The target is the copper chaperone CopZ from Actinomycetes.

Target sequence: MQKAGADAVAHPPPDHRPSTRGVEMATATYTVTGMTCEHCVASVKEEVGEIPGVTGVDVDLASGRLDVTSEGDVDRSAVESAVTEAGYQLS

Starting minibinder sequence: VEELVRATRERLERVKPLAESMSKAEMREFYSESAERAIRKYGKGYSEEQIEIVRRRAREIIEELVN

The two are predicted to dock like this:
Amino acid sequence: MQKAGADAVAHPPPDHRPSTRGVEMATATYTVTGMTCEHCVASVKEEVGEIPGVTGVDVDLASGRLDVTSEGDVDRSAVESAVTEAGYQLS
Amino acid sequence: VEELVRATRERLERVKPLAESMSKAEMREFYSESAERAIRKYGKGYSEEQIEIVRRRAREIIEELVN
Repeated sequence: MQKAGADAVAHPPPDHRPSTRGVEMATATYTVTGMTCEHCVASVKEEVGEIPGVTGVDVDLASGRLDVTSEGDVDRSAVESAVTEAGYQLS
Repeated sequence: VEELVRATRERLERVKPLAESMSKAEMREFYSESAERAIRKYGKGYSEEQIEIVRRRAREIIEELVN
């Protein structure tokens, strides 16, 4: 008996599968510098969450990664402004 | 003025869960910064006197939230 438990038999769905329509969600990843504490994370989440269309904000303090989930496109400049308003910098 | 005070209070209440892990001193600082940002963003068209009233009201709201 072989132990090929890493067999990649999972396949992406075929192209014929209809895509979800009417909802466009986008996730953009950014890097924020200057965050050193939970207070910093809360401030960034507050400001980015005020951007119209933003439905989710995820911030990783250790790495400075900022994931913005939104309906439709959100301008990078809007995200940059929100991060600057919070007191930090977008890289 | 009342519109800005109400908006500031709603903002502070909305962000309250973000501050639950903070000490009382950190909560005060966080809420103060949040209120100032709200005033700067939405306070266009208000006089300096009106802004001062909003700041005083915001400080009272912050003490209620911290305590």

All structures and outcomes here come from computational prediction, not from experiment.

The first variant is M22L+Y42K, in a binder loop and helix 2 respectively. The starting design has no reliable placement on CopZ, so the old residues' contacts are unknown. Predicted affinity increases, and this becomes the parent sequence. L22 rests against target E38 and H39, while K42 makes no lasting contact. Leucine may help seat the loop, although the two mutations are not separated.

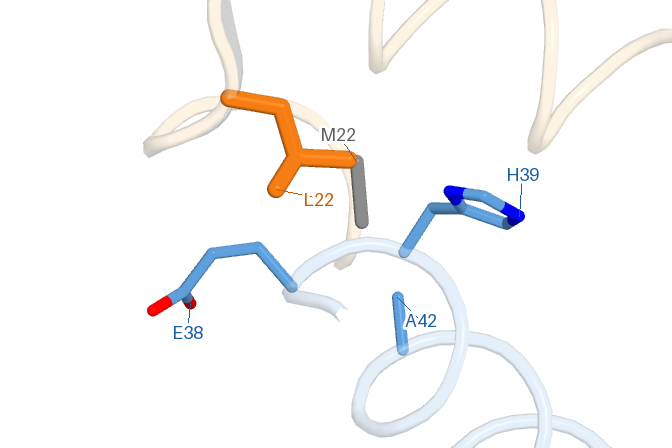
M22L near target E38, H39 and A42, with the old binder laid onto the new pose; the old side chain is gray, the new one orange and target residues blue. Only one of the repeated predictions is pictured each time, with dashes for its possible hydrogen bonds; some don't hold up in repeat predictions, and the text doesn't count them.

E29S+F30R changes helix 2, where E29 lies against target H39 and F30 covers target A42, S43 and E46. The predicted effect is strongly negative, and the parent sequence stays. The variant has no dependable binding mode. Burying a charge over small target residues could be costly, as could shortening the side chain beside the histidine.

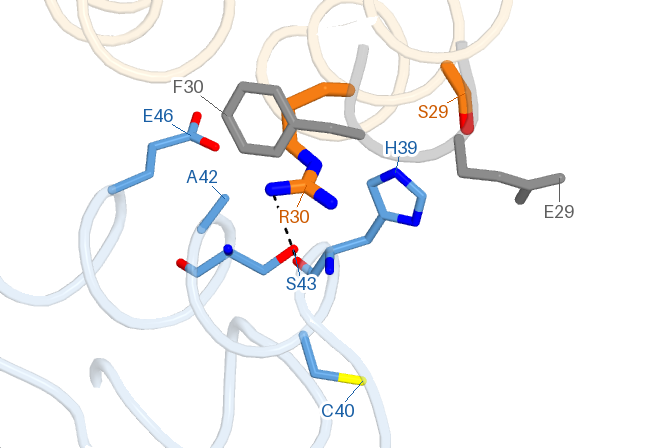
F30R and E29S with target H39, C40, A42, S43 and E46.

V1P+E13R alters the binder's N-terminus and helix 1, at positions with no stable target contact. The pair is predicted to be advantageous and is carried forward. Neither new residue engages CopZ, but binder E26 now leans on target H39 and hydrogen bonds to its side chain and backbone. The benefit may be indirect, or reflect a more positive binder facing an acidic surface.

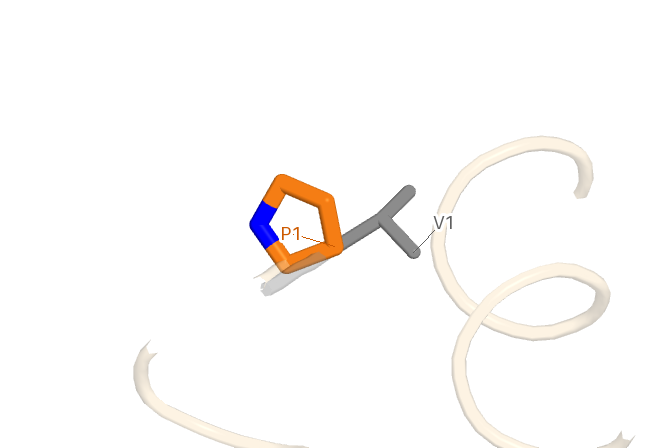
V1P, with no target residue close enough to be drawn.

In L18A+F30Y+R37W, the old L18 in helix 1 touches target K45 and E46, and F30 covers target A42, S43 and E46. R37 in helix 2 forms salt bridges with target E46 and E47 and also contacts target E85. Predicted affinity decreases sharply, so the variant is dropped. It cannot be placed reliably. Lost charge pairing, a smaller hydrophobic side chain and an added hydroxyl could each contribute.

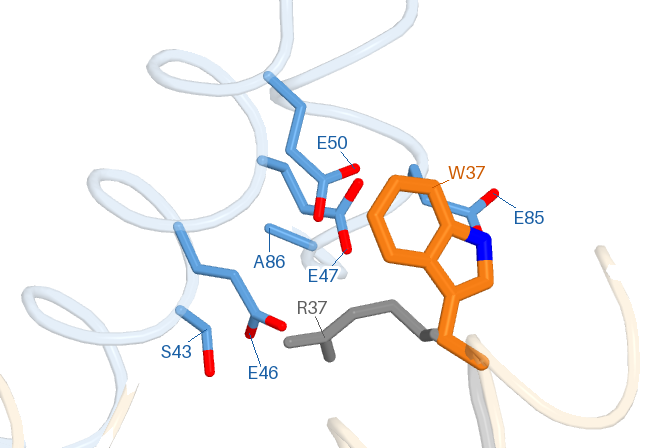
R37W laid onto the earlier design's pose, with target S43, E46, E47, E50, E85 and A86.

T8V+L22M changes a helix 1 residue without stable contacts and the loop leucine lying against target E38 and H39. This is expected to be a much weaker binder and is not kept. V8 stays off the target, M22 touches only target H39, and binder E26 loses its hold on that histidine. Branched leucine may organize this corner better than flexible methionine, though T8V could also matter.

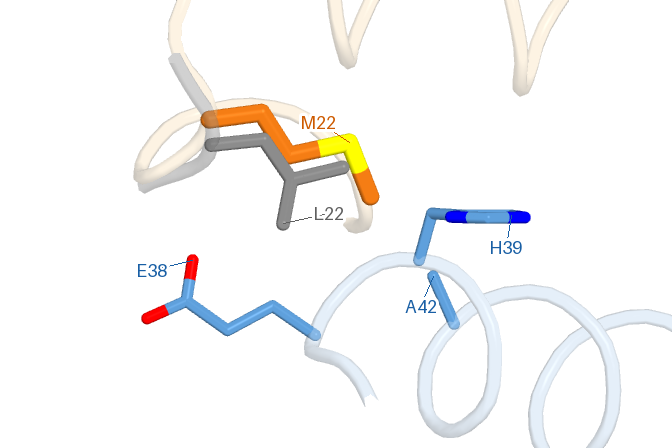
L22M with target E38, H39 and A42.

L18E+R37E replaces the leucine beside target K45 and E46 and the arginine paired with target E46 and E47. The combination is predicted to be severely damaging, leaving the parent sequence unchanged. No well-defined complex emerges, plausibly because both new carboxylates would face an already acidic patch.

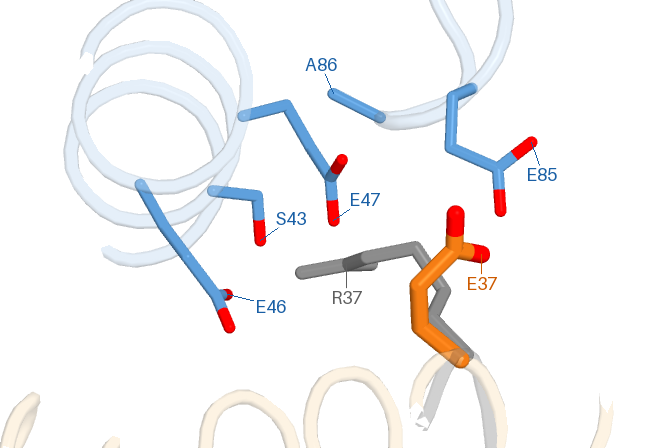
R37E laid onto the earlier design's pose, with target S43, E46, E47, E85 and A86.

S34V acts alone on a helix 2 serine that hydrogen bonds to target E46. Predicted affinity decreases greatly, and serine stays. Valine touches target E46 but has no hydroxyl to offer it. Binder R11 gains packing against target E50, while binder E26 loses its contacts with target H39. A small polar residue here seems to matter for the fit of the wider interface.

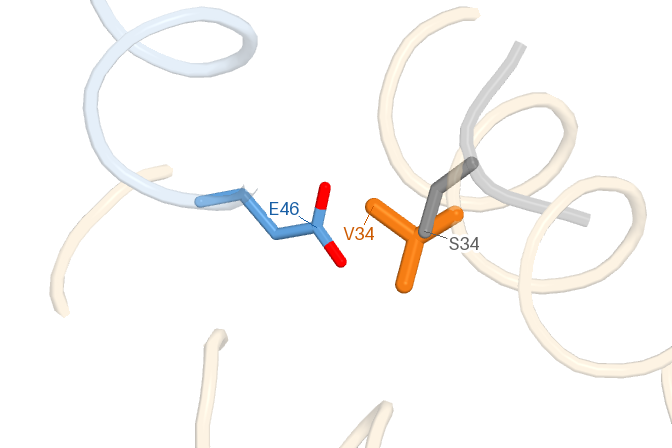
S34V with target E46.

S21K+E26F changes a loop serine with no regular partner and the helix 2 glutamate hydrogen bonded to target H39. The predicted effect is strongly negative, and neither mutation is retained. F26 only grazes target C37, E38 and H39, and K21 sits near the positive target K45. Missing hydrogen bonds and charge repulsion are both plausible causes.

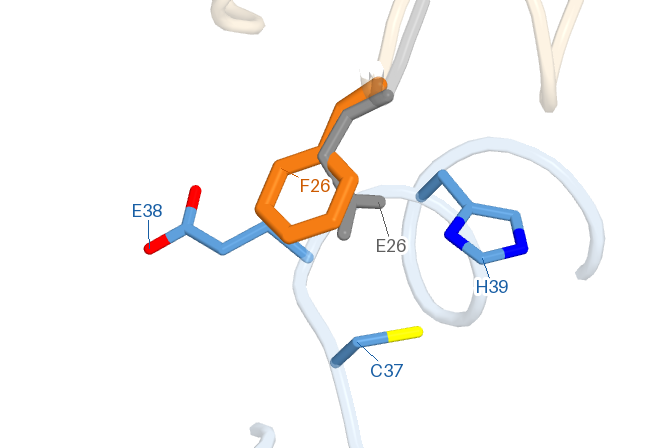
E26F with target C37, E38 and H39.

L18Y+L22M+Y31L replaces both leucines, which touch target K45 and E46 and target E38 and H39 respectively, plus a helix 2 tyrosine without stable target contact. A far weaker binder is expected, so the parent sequence stands. The complex is too uncertain to assign contacts. Disturbed packing at the leucine sites is a possible explanation.

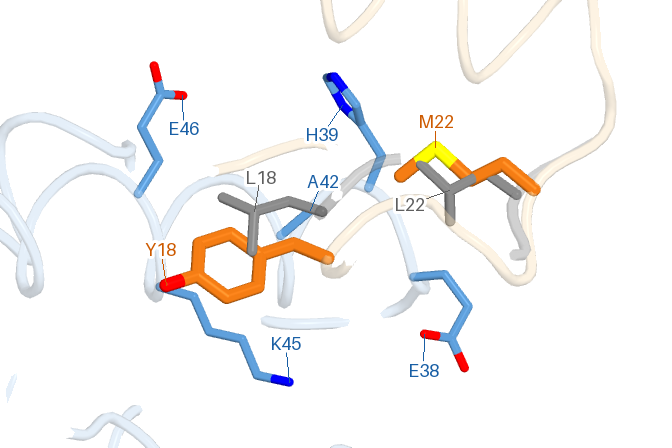
L18Y and L22M with target E38, H39, A42, K45 and E46.

L18F+E26A+R40E affects the leucine against target K45 and E46, the glutamate bonded to target H39, and a helix 2 arginine paired with target E85. Predicted affinity decreases steeply, and the variant is set aside. F18 contacts target A42 and K45, and A26 contacts target E38. E40 puts a negative charge near target E85, which binder K41 no longer lies against. Binder S23 gains hydrogen bonds to target E38 and binder F30 reaches target H39, but these apparently cannot offset the lost polar pairings.

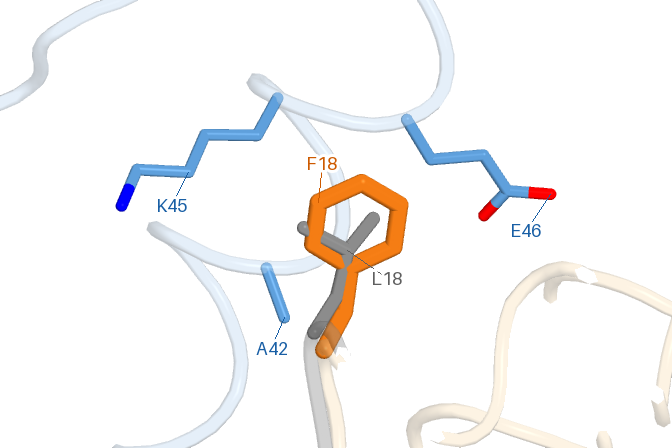
L18F with target A42, K45 and E46.

In R11K+L18Y+S21N, the old R11 in helix 1 forms salt bridges with target E46, E47 and E50, L18 touches target K45 and E46, and S21 has no regular partner. The set is predicted to be damaging and is not adopted. K11 keeps target E46 and E50 but misses E47, Y18 adds contact with target A42, and N21 stays free. Binder E26 also loses packing against target H39. Arginine's broad guanidinium group may span the acidic cluster better than lysine, though the other mutations may contribute.

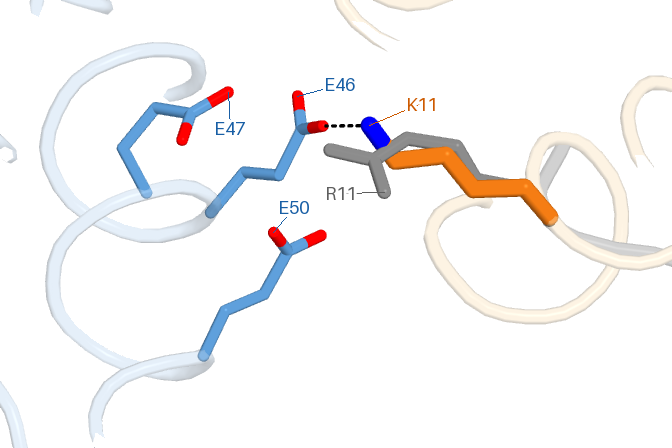
R11K with target E46, E47 and E50.

E26Y changes only the glutamate that hydrogen bonds to the side chain and backbone of target H39. The predicted effect is strongly negative, so E26 remains. Tyrosine merely brushes the histidine. Together with the phenylalanine and alanine variants, this suggests that the position depends on the carboxylate's hydrogen bonds.

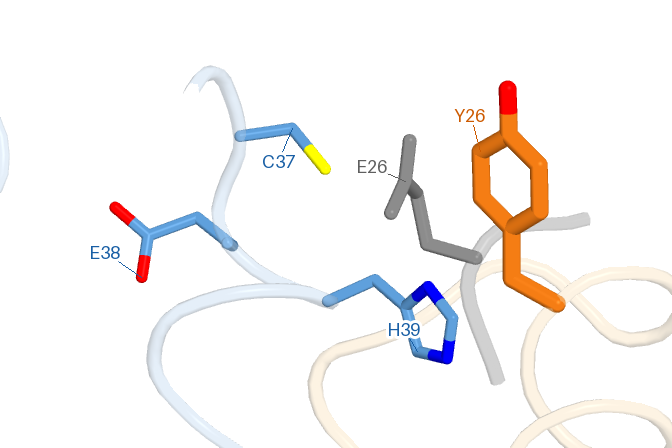
E26Y with target C37, E38 and H39.

E48D shortens a helix 3 residue that has no lasting contact with CopZ. It is predicted to be tolerated, with essentially no change, and the parent sequence keeps E48. Aspartate also stays off the target, and preserving the charge probably leaves little to disturb.

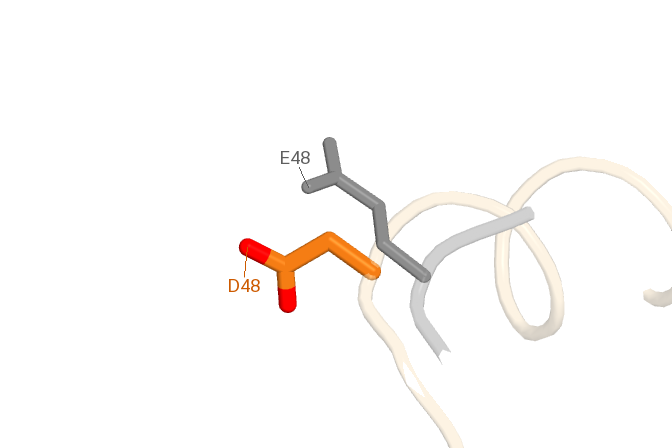
E48D, with no target residue near enough to show.

L22M+S34V+E49S replaces the leucine against target E38 and H39, the serine bonded to target E46, and a helix 3 glutamate without stable contacts. Predicted affinity decreases markedly, and the variant is discarded. It finds no reliable placement. S34V is already very unfavorable alone and may account for much of the loss.

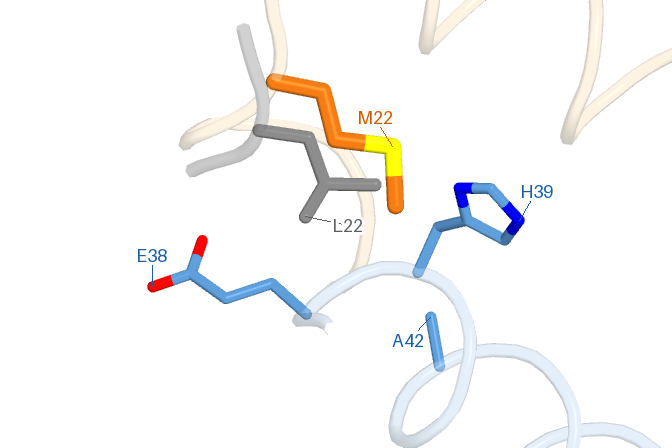
L22M with target E38, H39 and A42.

Y31L now appears alone, at the helix 2 tyrosine with no regular target partner. This is expected to be a stronger binder and becomes the parent sequence. L31 does not engage CopZ either, but binder L18 gains contact with target A42. Binder E26 shifts its packing from target H39 to target E38, close to a like charge. These mixed changes do not clearly explain the gain. The result does suggest that the earlier L18Y+L22M+Y31L variant suffers from its other mutations or their combination.

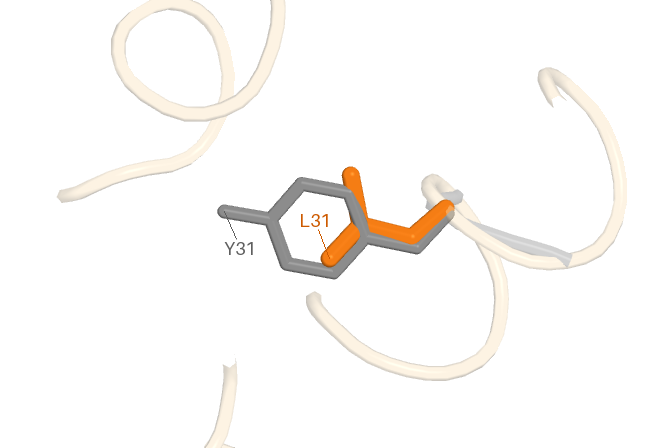
Y31L, with no target residue close enough to be drawn.

K24R+E29Q+E60F changes E29, which lies against target H39, and two residues in helices 2 and 3 without stable target contacts. Predicted affinity increases, and all three are kept. Q29 still touches target H39, R24 and F60 stay off the target, and binder F30 loses a contact with that histidine. Removing negative charge opposite an acidic target may help, but no single mutation can be credited.

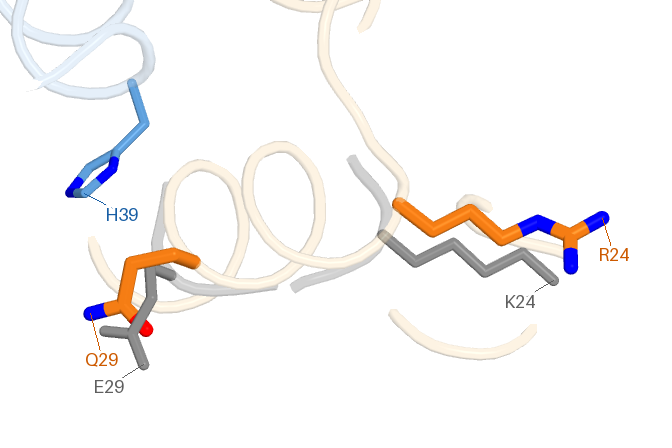
E29Q and K24R with target H39.

The best design overall carries V1P+E13R+M22L+K24R+E29Q+Y31L+Y42K+E60F. It is predicted to be a far stronger binder than the start, with a confidently modelled interface.

Final sequence: PEELVRATRERLRRVKPLAESLSRAEMRQFLSESAERAIRKKGKGYSEEQIEIVRRRARFIIEELVN

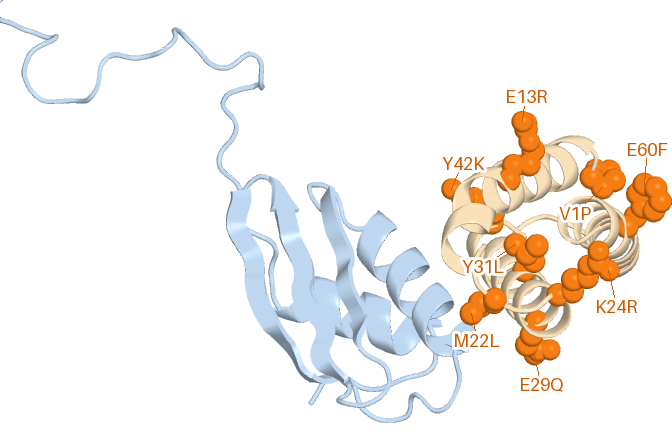
The final complex, with the target pale blue, the binder pale orange and side chains that differ from the start as orange spheres.

The predictions favor a binder that meets CopZ's acidic surface with long, positive side chains. Binder R11, R14, R37 and K41 pair with the target cluster of E46, E47 and E50, and binder R40 pairs with target E85. Beside them, hydrophobic binder residues V15, L18 and F30 cover the patch formed by target A42, S43, K45 and E46, while L22 lies against target E38 and H39. That histidine also contacts binder Q29 and hydrogen bonds with binder E26 and E33. Single mutations give the clearest support for glutamate at binder position 26, serine at 34 to bond with target E46, and leucine over tyrosine at 31, outside the direct contacts.

The predictions disfavor an aromatic ring at binder position 26 and valine at 34. On the less certain evidence of combined mutations, they also argue against acidic residues at 18, 37 or 40, added positive charge at 21 or 30, methionine at 22, and replacing R11, L18 or R37.